The surface that this minibinder covers on a general stress protein from Bacteroidota combines a helical stretch rich in aromatic residues, neighboring strands with aliphatic side chains, and a scattering of charged and polar groups.

Target sequence: MQDPRHDEDGHIQNLTGAEALEKLKDLADGICMFTTFTDSRPAPSRPMALQGVDDDGMLYFFSAASSNKNHELAADPAVQLFFCNQGASEYLSLYGTTTISRDREKIEEYWNPFVKTWFQGGKDDPDLTVIRVQPENCRYWDTKNNQAVSWIKIAASLVTGKTMDDGVEGELKV

Starting binder, 63 residues: MTIKEQLEKLTEMTKKRYPNLSDEEAREFAVALLRYYYMDHPDKPATPEEFERLLDEADRIEF

Structure prediction before any mutation:
């Protein structure tokens, strides 16, 4: 049972279950920084395109079997993802565990032209793999207003001397 | 530029950058790029300079 939802002020909202899944699907979109855990400093990290989040909360990426990241994940399957939508002031920090496969159903489900630009052998490209990420721990920072409203509220705050504090942060348990 | 004009121009530029894509694939790619742009810039219409930037960013995505 989640602990903190009833103890929170307006800045912290911890979510579990269906609510966490809904929030995860909102925040995990587009491009993230995909960081692997090695002995290297700095830690290896690169931008990667999220293909989707399924109803079990698993995140999916396409990746080259020959890539350094696939070798790094074979040695240590942990990953740290950072999604940032600065326009909406939304951020997600997601720690998870990966599984690498050639899951045909996921390839068919998520295939798109962006992926084709990298895997010119198509869905049967021998270097094509699927990385599934199971979230273990998520932190998020969010605002309840859309970006246009946020711009207007910030300007109004400067005029009135009033700070608009409509952001929410918390943890997600998927 | 209207959203339709932005999409038409970006599709043309995408086909040039990625000649392996069909006309339909290039349009789908361009839709995804504009969606990505408007996630960060909901009130600012994209310009041709931003189209080049979007395509350059797409080239830097790793798989």
């Amino acid at each position: 049972m989640q602990d903190p939802r009833h103890d929170e002020d307006g800045h912290i909202q911890n979510l579990t279950g269906a609510e966490a899944l809904e929030k995860l699907k909102d925040l995990a979109d587009g491009i993230c920084m995909f960081t692997t855990f090695t002995d290297s400093r700095p830690a290896p990290s690169r931008p990667m395109a999220l293909q989707g989040v399924d109803d079990d909360g698993m995140l999916y990426f396409f990746s080259a079997a020959s890539s350094n990241k696939n070798h790094e994940l074979a040695a240590d399957p942990a990953v740290q993802l950072f999604f940032c939508n600065q326009g909406a002031s939304e951020y997600l920090s997601l720690y998870g565990t990966t599984t690498i496969s050639r899951d045909r159903e996921k390839i068919e489900e998520y295939w798109n032209p962006f992926v084709k630009t990298w895997f010119q052998g198509g869905k049967d490209d021998p270097d094509l793999t699927v990385i599934r990420v199971q979230p273990e721990n998520c932190r998020y920072w969010d605002t309840k207003n859309n970006q246009a409203v946020s711009w207007i509220k910030i300007a109004a705050s400067l005029v009135t001397g009033k700070t608009m504090d409509d952001g929410v942060e918390g943890e997600l348990k998927v | 530029m209207t959203i339709k004009e932005q999409l038409e121009k970006l599709t043309e530029m995408t086909k040039k950058r990625y000649p392996n894509l069909s006309d339909e694939e290039a349009r789908e790619f361009a839709v995804a790029l504009l969606r990505y742009y408007y996630m960060d810039h909901p009130d600012k219409p994209a310009t041709p300079e931003e189209f080049e930037r979007l395509l350059d960013e797409a080239d830097r995505i790793e798989f």

The binder's second helix runs from target Pro113, Phe114 and Thr117 toward target Asp29 and Ile31. Its C-terminal tail lies along the target strand around Pro47 and ends near Trp118. All structures and outcomes here are computed, so statements about binding describe the quality of a predicted interface, untested by experiment. Each mutant is made from, and compared with, the best design so far, called the template.

## Mutant 1: Ile61Glu

Ile61Glu, in the binder's tail, is computed to be strongly unfavorable. Isoleucine rests against target Ile31, Pro47, Met48 and Phe114, whereas the glutamate mutant cannot be placed on the target with confidence. The likely cause is the cost of stripping water from a carboxylate among nonpolar groups. The starting design remains the template.

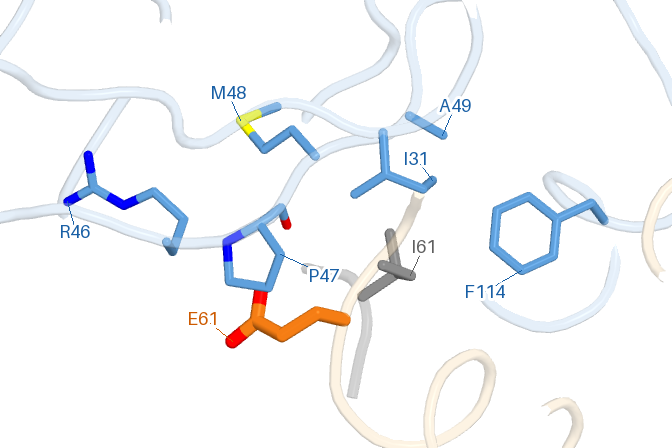
Ile61Glu laid onto the template's pose near target Ile31, Pro47, Met48 and Phe114, with the old side chain gray, the new one orange and target residues blue. The close-ups each come from a single predicted structure, whose polar contacts are dashed; the description keeps to bonds found in a majority of the models.

## Mutant 2: Glu57Leu

With Glu57Leu, in the third helix, predicted binding is stronger. Glutamate has no steady partner on the target, while leucine lies against target Ile31. Pairing aliphatic side chains shields both from water, which probably accounts for the gain. Leu57 is carried forward.

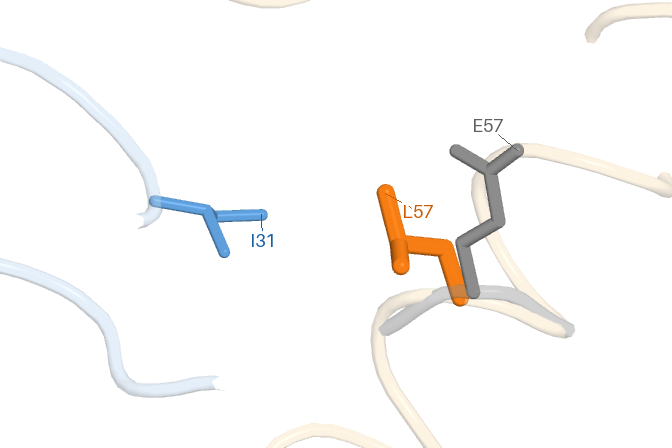
Glu57Leu beside target Ile31.

## Mutant 3: Asp40Asn

Asp40Asn, in the second helix, comes out ahead in the prediction. Aspartate grazes target Asn85, Gln86 and Gly87, and asparagine does much the same while also approaching Cys84. These faint contacts explain little, but a neutral amide may be easier than a charge to accommodate against this segment. Asn40 joins the template.

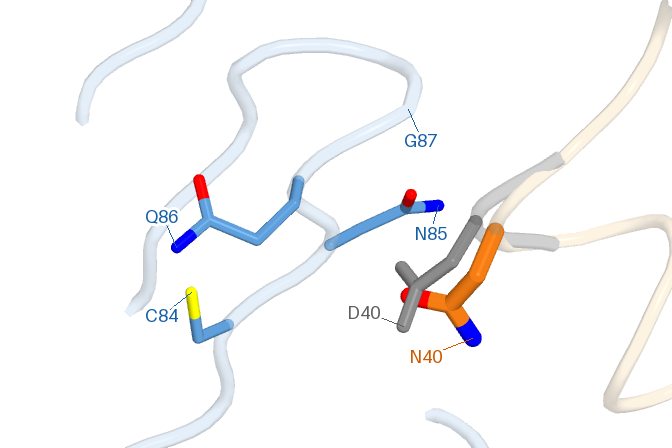
Asp40Asn with target Cys84, Asn85, Gln86 and Gly87.

## Mutant 4: Met39Ala

Met39Ala, one position earlier in that helix, is predicted to destabilize the complex. The backbone hydrogen bond to target Asn85 survives, but alanine is too short to meet target Asp29 as methionine does. The lost side-chain packing appears to matter, and Met39 stays.

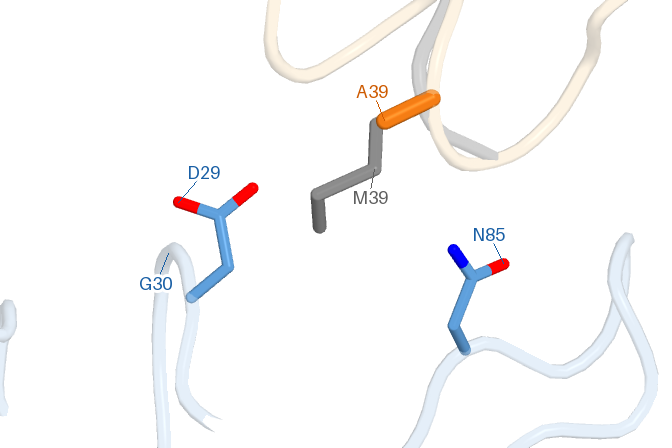
Met39Ala near target Asp29, Gly30 and Asn85.

## Mutant 5: Leu57Met and Phe63His

Combining Leu57Met in the third helix with Phe63His at the C-terminus gives a mutant that is inferior by the score. Met57 only brushes target Ile31. Binder Phe63 nestles among target Phe62, Phe114, Val115, Trp118 and Phe119; histidine loses Phe62 and Val115 but gains hydrogen bonds to Trp118 and, backbone to backbone, Ala64. Binder Glu62 also gains a salt bridge to target Arg46, while binder Met39 loses its hydrogen bond.

The new polar contacts seemingly fail to repay the lost packing, though the blame cannot be divided between the mutations. Neither is kept.

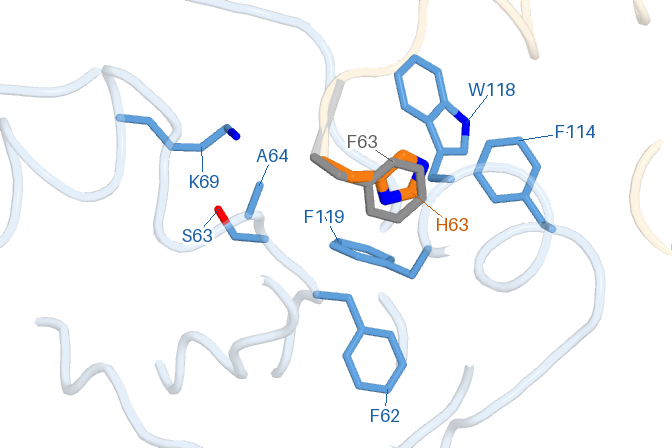
Phe63His among target Phe62, Ala64, Lys69, Phe114, Trp118 and Phe119.

## Mutant 6: Ile61Pro

Predicted binding is far weaker with Ile61Pro in the tail. The template's isoleucine touches target Ile31, Met48, Ala49 and Phe114, and the mutant yields no reliable bound arrangement. Proline is nonpolar but short, and it restricts the backbone, so it may disturb the pairing of neighboring binder Glu62 with target Pro47. Ile61 is retained.

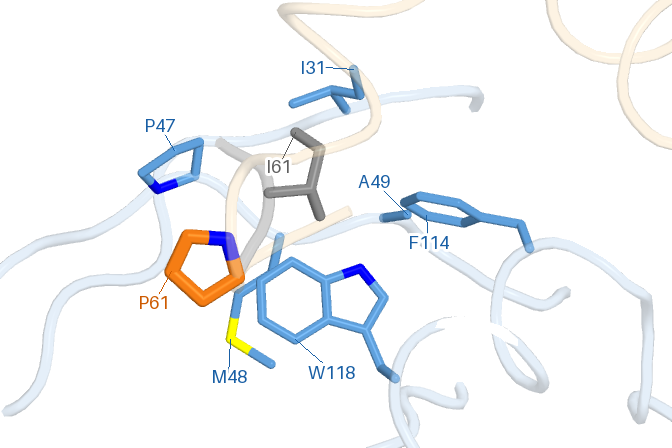
Ile61Pro laid onto the template's pose, with target Ile31, Pro47, Met48, Ala49 and Phe114.

## Mutant 7: Glu28Asp and Tyr36Ser

Glu28Asp and Tyr36Ser, both in the second helix, together come out far behind in the prediction. Asp28 scarcely reaches target Pro113, where glutamate rests, and Ser36 gives up tyrosine's contact with target Gly30 and Ile31. Binder Met39 loses its hydrogen bond, and binder Leu57 and Ala58 part from target Ile31 and Phe114, respectively. Shortening both side chains seems to loosen the wider interface, and the template stands.

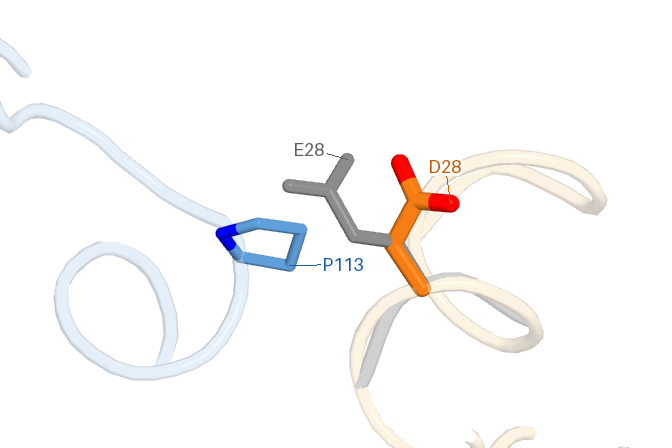
Glu28Asp beside target Pro113, with the template laid onto the mutant's pose.

## Mutant 8: Arg35Tyr

Arg35Tyr, in the second helix, is computed to be unfavorable. Arginine forms a salt bridge with target Asp29, whereas tyrosine finds no lasting contact. A neutral ring presumably cannot replace a flexible, positively charged side chain facing a carboxylate. Arg35 remains.

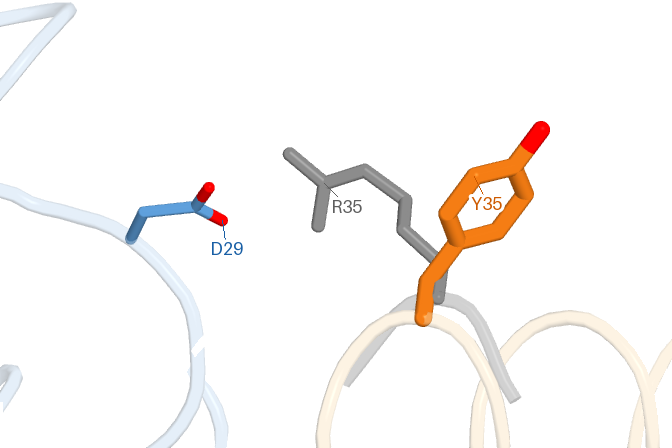
Arg35Tyr opposite target Asp29.

## Mutant 9: Tyr36Phe

At the next position, Tyr36Phe weakens predicted binding. Phenylalanine still covers target Ile31 but loses tyrosine's contact with Gly30. Since the residues differ only by a hydroxyl, that group probably extends the fit, although no hydrogen bond to the target is seen. Tyr36 is kept.

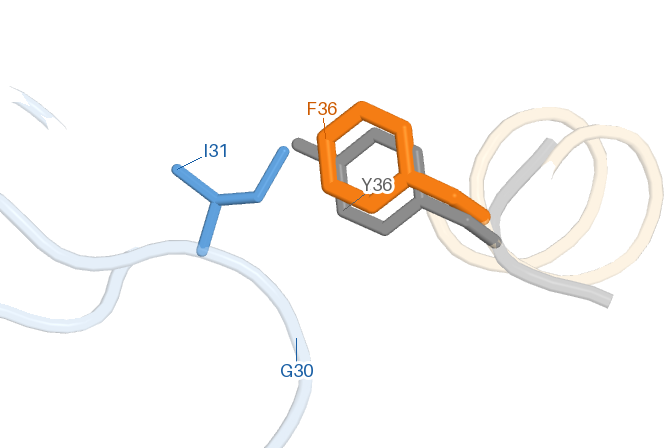
Tyr36Phe with target Gly30 and Ile31.

## Mutant 10: Phe29Met and Asn40Gln

The second-helix pair Phe29Met and Asn40Gln is predicted to stabilize the complex. Where asparagine merely skims the target, Gln40 hydrogen-bonds to the backbone of Cys84 and Gln86, and its own backbone bonds with that of Gly87. Met29 keeps phenylalanine's contacts with target Pro113 and Phe114 but leaves Thr117. Binder Ala32 and Leu33 now meet Phe114, while binder Ile61 loses it and Met39 loses its hydrogen bond.

Glutamine's extra methylene plausibly brings its amide within reach, and flexible methionine may let the helix settle closer. Neither effect is isolated, and both mutations enter the template.

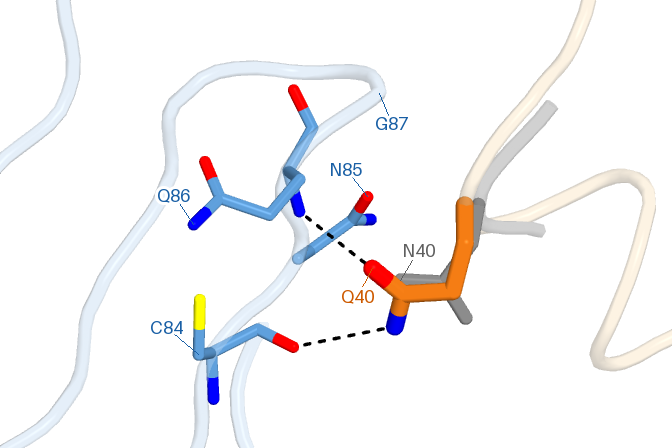
Asn40Gln alongside target Cys84, Asn85, Gln86 and Gly87.

## Mutant 11: Met29Ile and Leu33Val

Met29Ile with Leu33Val, a helical turn apart, is inferior by the score. Ile29 preserves the contacts with target Pro113 and Phe114, but Val33 falls short of Phe114. Binder Ala32 also leaves Phe114 and binder Leu21 leaves Pro113, although binder Ile61 regains target Pro47 and Phe114. Both new residues are β-branched and less suited to a helix, which may compound the lost packing. The template is unchanged.

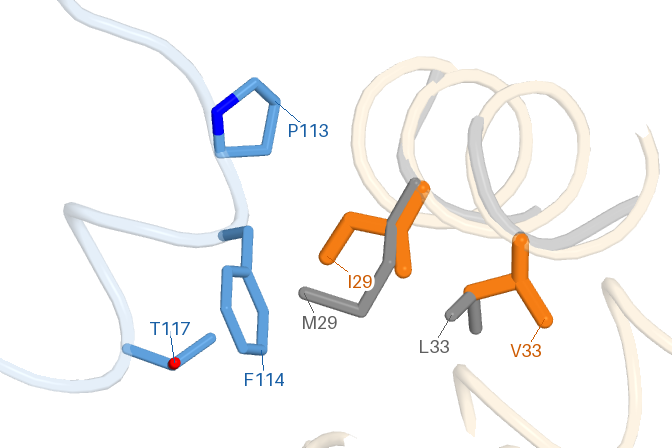
Met29Ile and Leu33Val facing target Pro113, Phe114 and Thr117.

## Mutant 12: Leu21Trp

Leu21Trp, in the loop before the second helix, is predicted to destabilize the complex severely. Tryptophan touches target Pro113 and Thr117 just as leucine does, and binder Ala32 separates from target Phe114. The contacts hardly explain so large an effect; the bulky indole may crowd the loop. Leu21 stays.

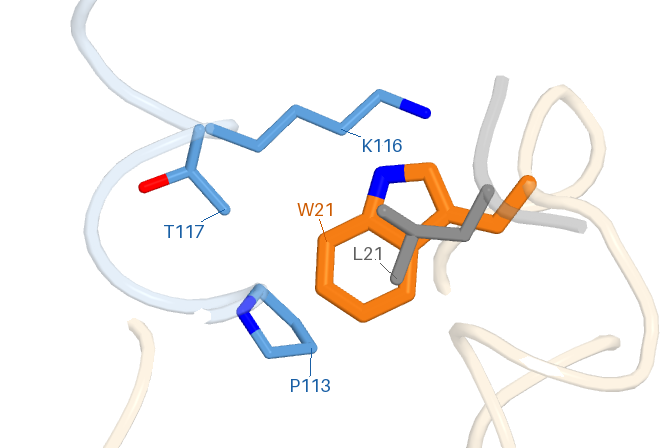
Leu21Trp near target Pro113, Lys116 and Thr117.

## Mutant 13: Glu25Lys and Ala58Leu

With Glu25Lys in the second helix and Ala58Leu in the third, predicted binding is much weaker. In the template, Glu25 lies against target Pro113 and forms a salt bridge with Lys116, while Ala58 meets target Phe114. The mutant's position on the target is too uncertain to assign contacts. Repulsion between lysines, crowding by leucine, or both could be responsible. Neither mutation is adopted.

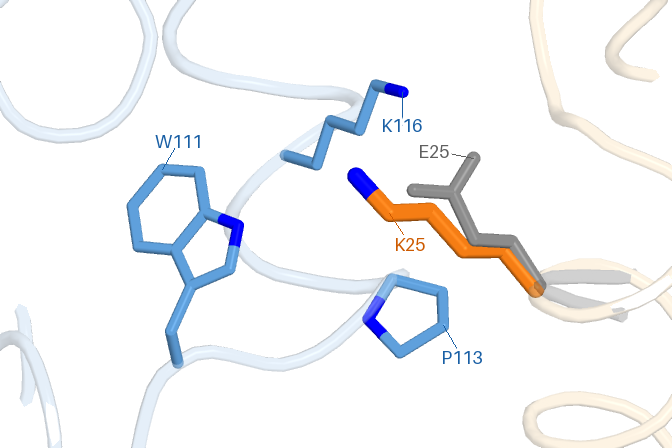
Glu25Lys laid onto the template's pose, with target Trp111, Pro113 and Lys116.

## Mutant 14: Tyr18Ala

The loop mutation Tyr18Ala comes out behind in the prediction. Tyrosine leans on target Thr117, which alanine hardly reaches. The ring probably provides useful cover at this edge of the interface, and Tyr18 is retained.

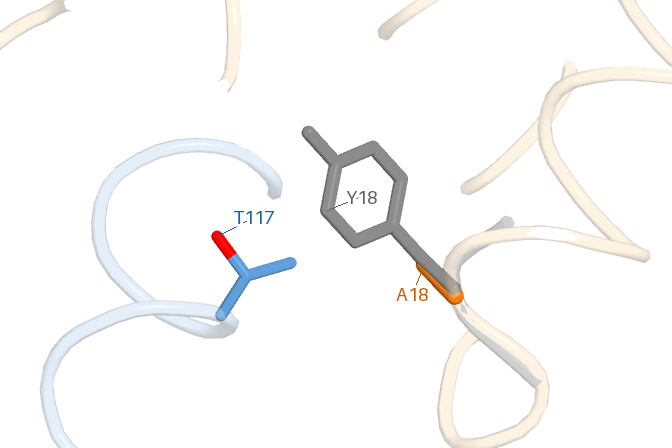
Tyr18Ala beside target Thr117, with the template laid onto the mutant's pose.

## Mutant 15: Asn20Ser and Gln40Asp

Asn20Ser in the loop, combined with Gln40Asp in the second helix, is computed to be highly unfavorable. Either residue at position 20 only grazes target Lys116. Asp40 hydrogen-bonds to the backbone of target Gln86 and Gly87 but misses Cys84, and binder Pro42 leaves Gly87, while binder Ile61 regains target Phe114.

Aspartate is the likelier culprit, given its earlier comparison with asparagine: a carboxylate is costly to desolvate and cannot donate hydrogen bonds. A contribution from Ser20 remains possible, and neither mutation is kept.

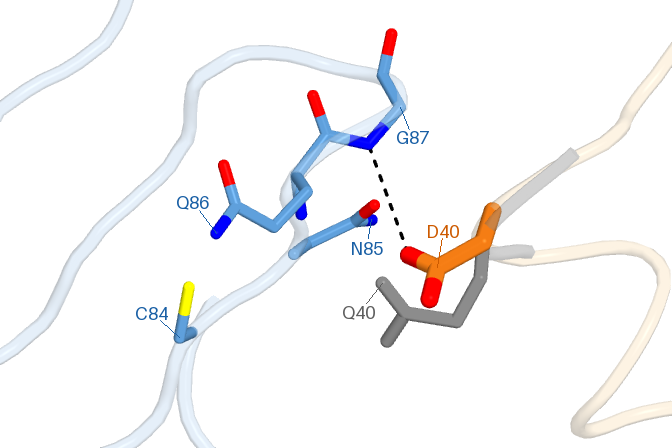
Gln40Asp against target Cys84, Asn85, Gln86 and Gly87.

## Mutant 16: Leu21Val

Leu21Val leaves predicted binding essentially unchanged. The smaller loop residue loses target Pro113 and only brushes Thr117, suggesting that leucine's contacts there contribute little. The position seems to tolerate trimming better than the bulk of tryptophan. The template keeps leucine.

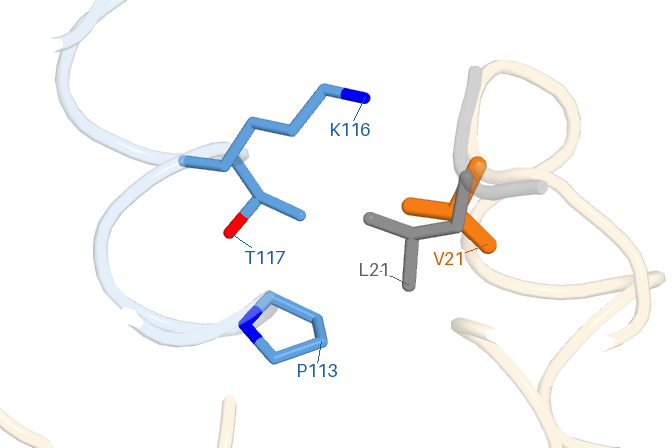
Leu21Val with target Pro113, Lys116 and Thr117.

## Mutant 17: Leu21Gln and Glu25Met

Leu21Gln in the loop and Glu25Met in the second helix make a mutant that is far inferior by the score. Gln21 retains only faint contact with target Pro113 and Thr117. Met25 still lies against target Pro113 and Lys116 but cannot form the salt bridge, and binder Ala58 loses target Phe114. Since valine sheds packing at position 21 without penalty, the missing salt bridge is a reasonable suspect, though glutamine's polarity may also count. Neither is carried forward.

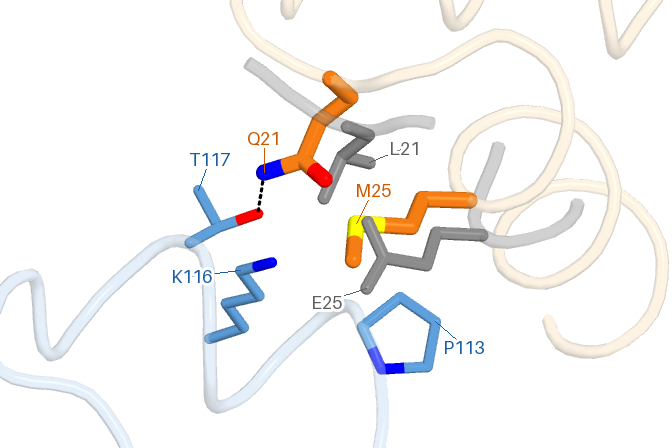
Glu25Met and Leu21Gln near target Pro113, Lys116 and Thr117.

## The final design

The best design of the series is mutant 10, which differs from the start by Phe29Met, Asp40Gln and Glu57Leu. It is far superior to the start by the score, and its interface is predicted with confidence.

Final sequence: MTIKEQLEKLTEMTKKRYPNLSDEEAREMAVALLRYYYMQHPDKPATPEEFERLLDLADRIEF

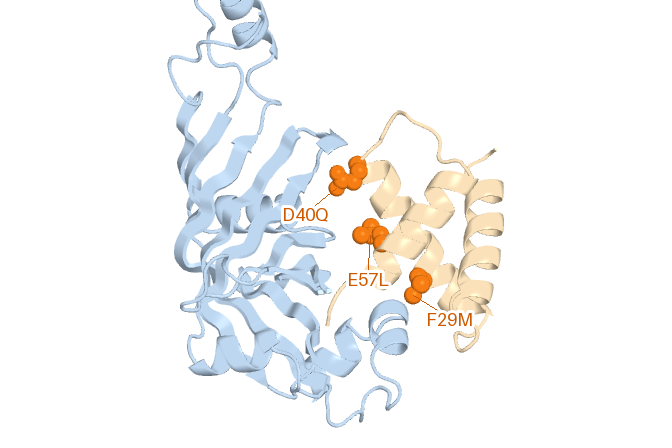
The final complex, with the target pale blue, the binder pale orange and the side chains from Phe29Met, Asp40Gln and Glu57Leu as orange spheres.

## What the target asks of a binder

The predictions favor well-fitted nonpolar cover over target Ile31 and the aromatic cluster around Phe114. Binder Tyr36, Leu57 and Ile61 surround Ile31, and each is supported by a single mutation. Binder Met29, Ala32, Leu33, Ala58 and Phe63 meet Phe114, although their individual contributions are unresolved. Toward the edges, binder Tyr18 and Met39 both fare better than alanine.

Around this core, the predictions favor matched polar groups: binder Arg35 opposite target Asp29, a neutral amide at binder position 40 beside the target backbone from Cys84 to Gly87, and probably binder Glu25 opposite target Lys116, a pairing tested only in double mutants.

They disfavor glutamate or proline at binder position 61, aspartate at 40, tryptophan at 21 and removal of the hydroxyl at 36. Hydrophobicity alone appears insufficient on this surface, where a side chain also needs the length and shape to fit its site.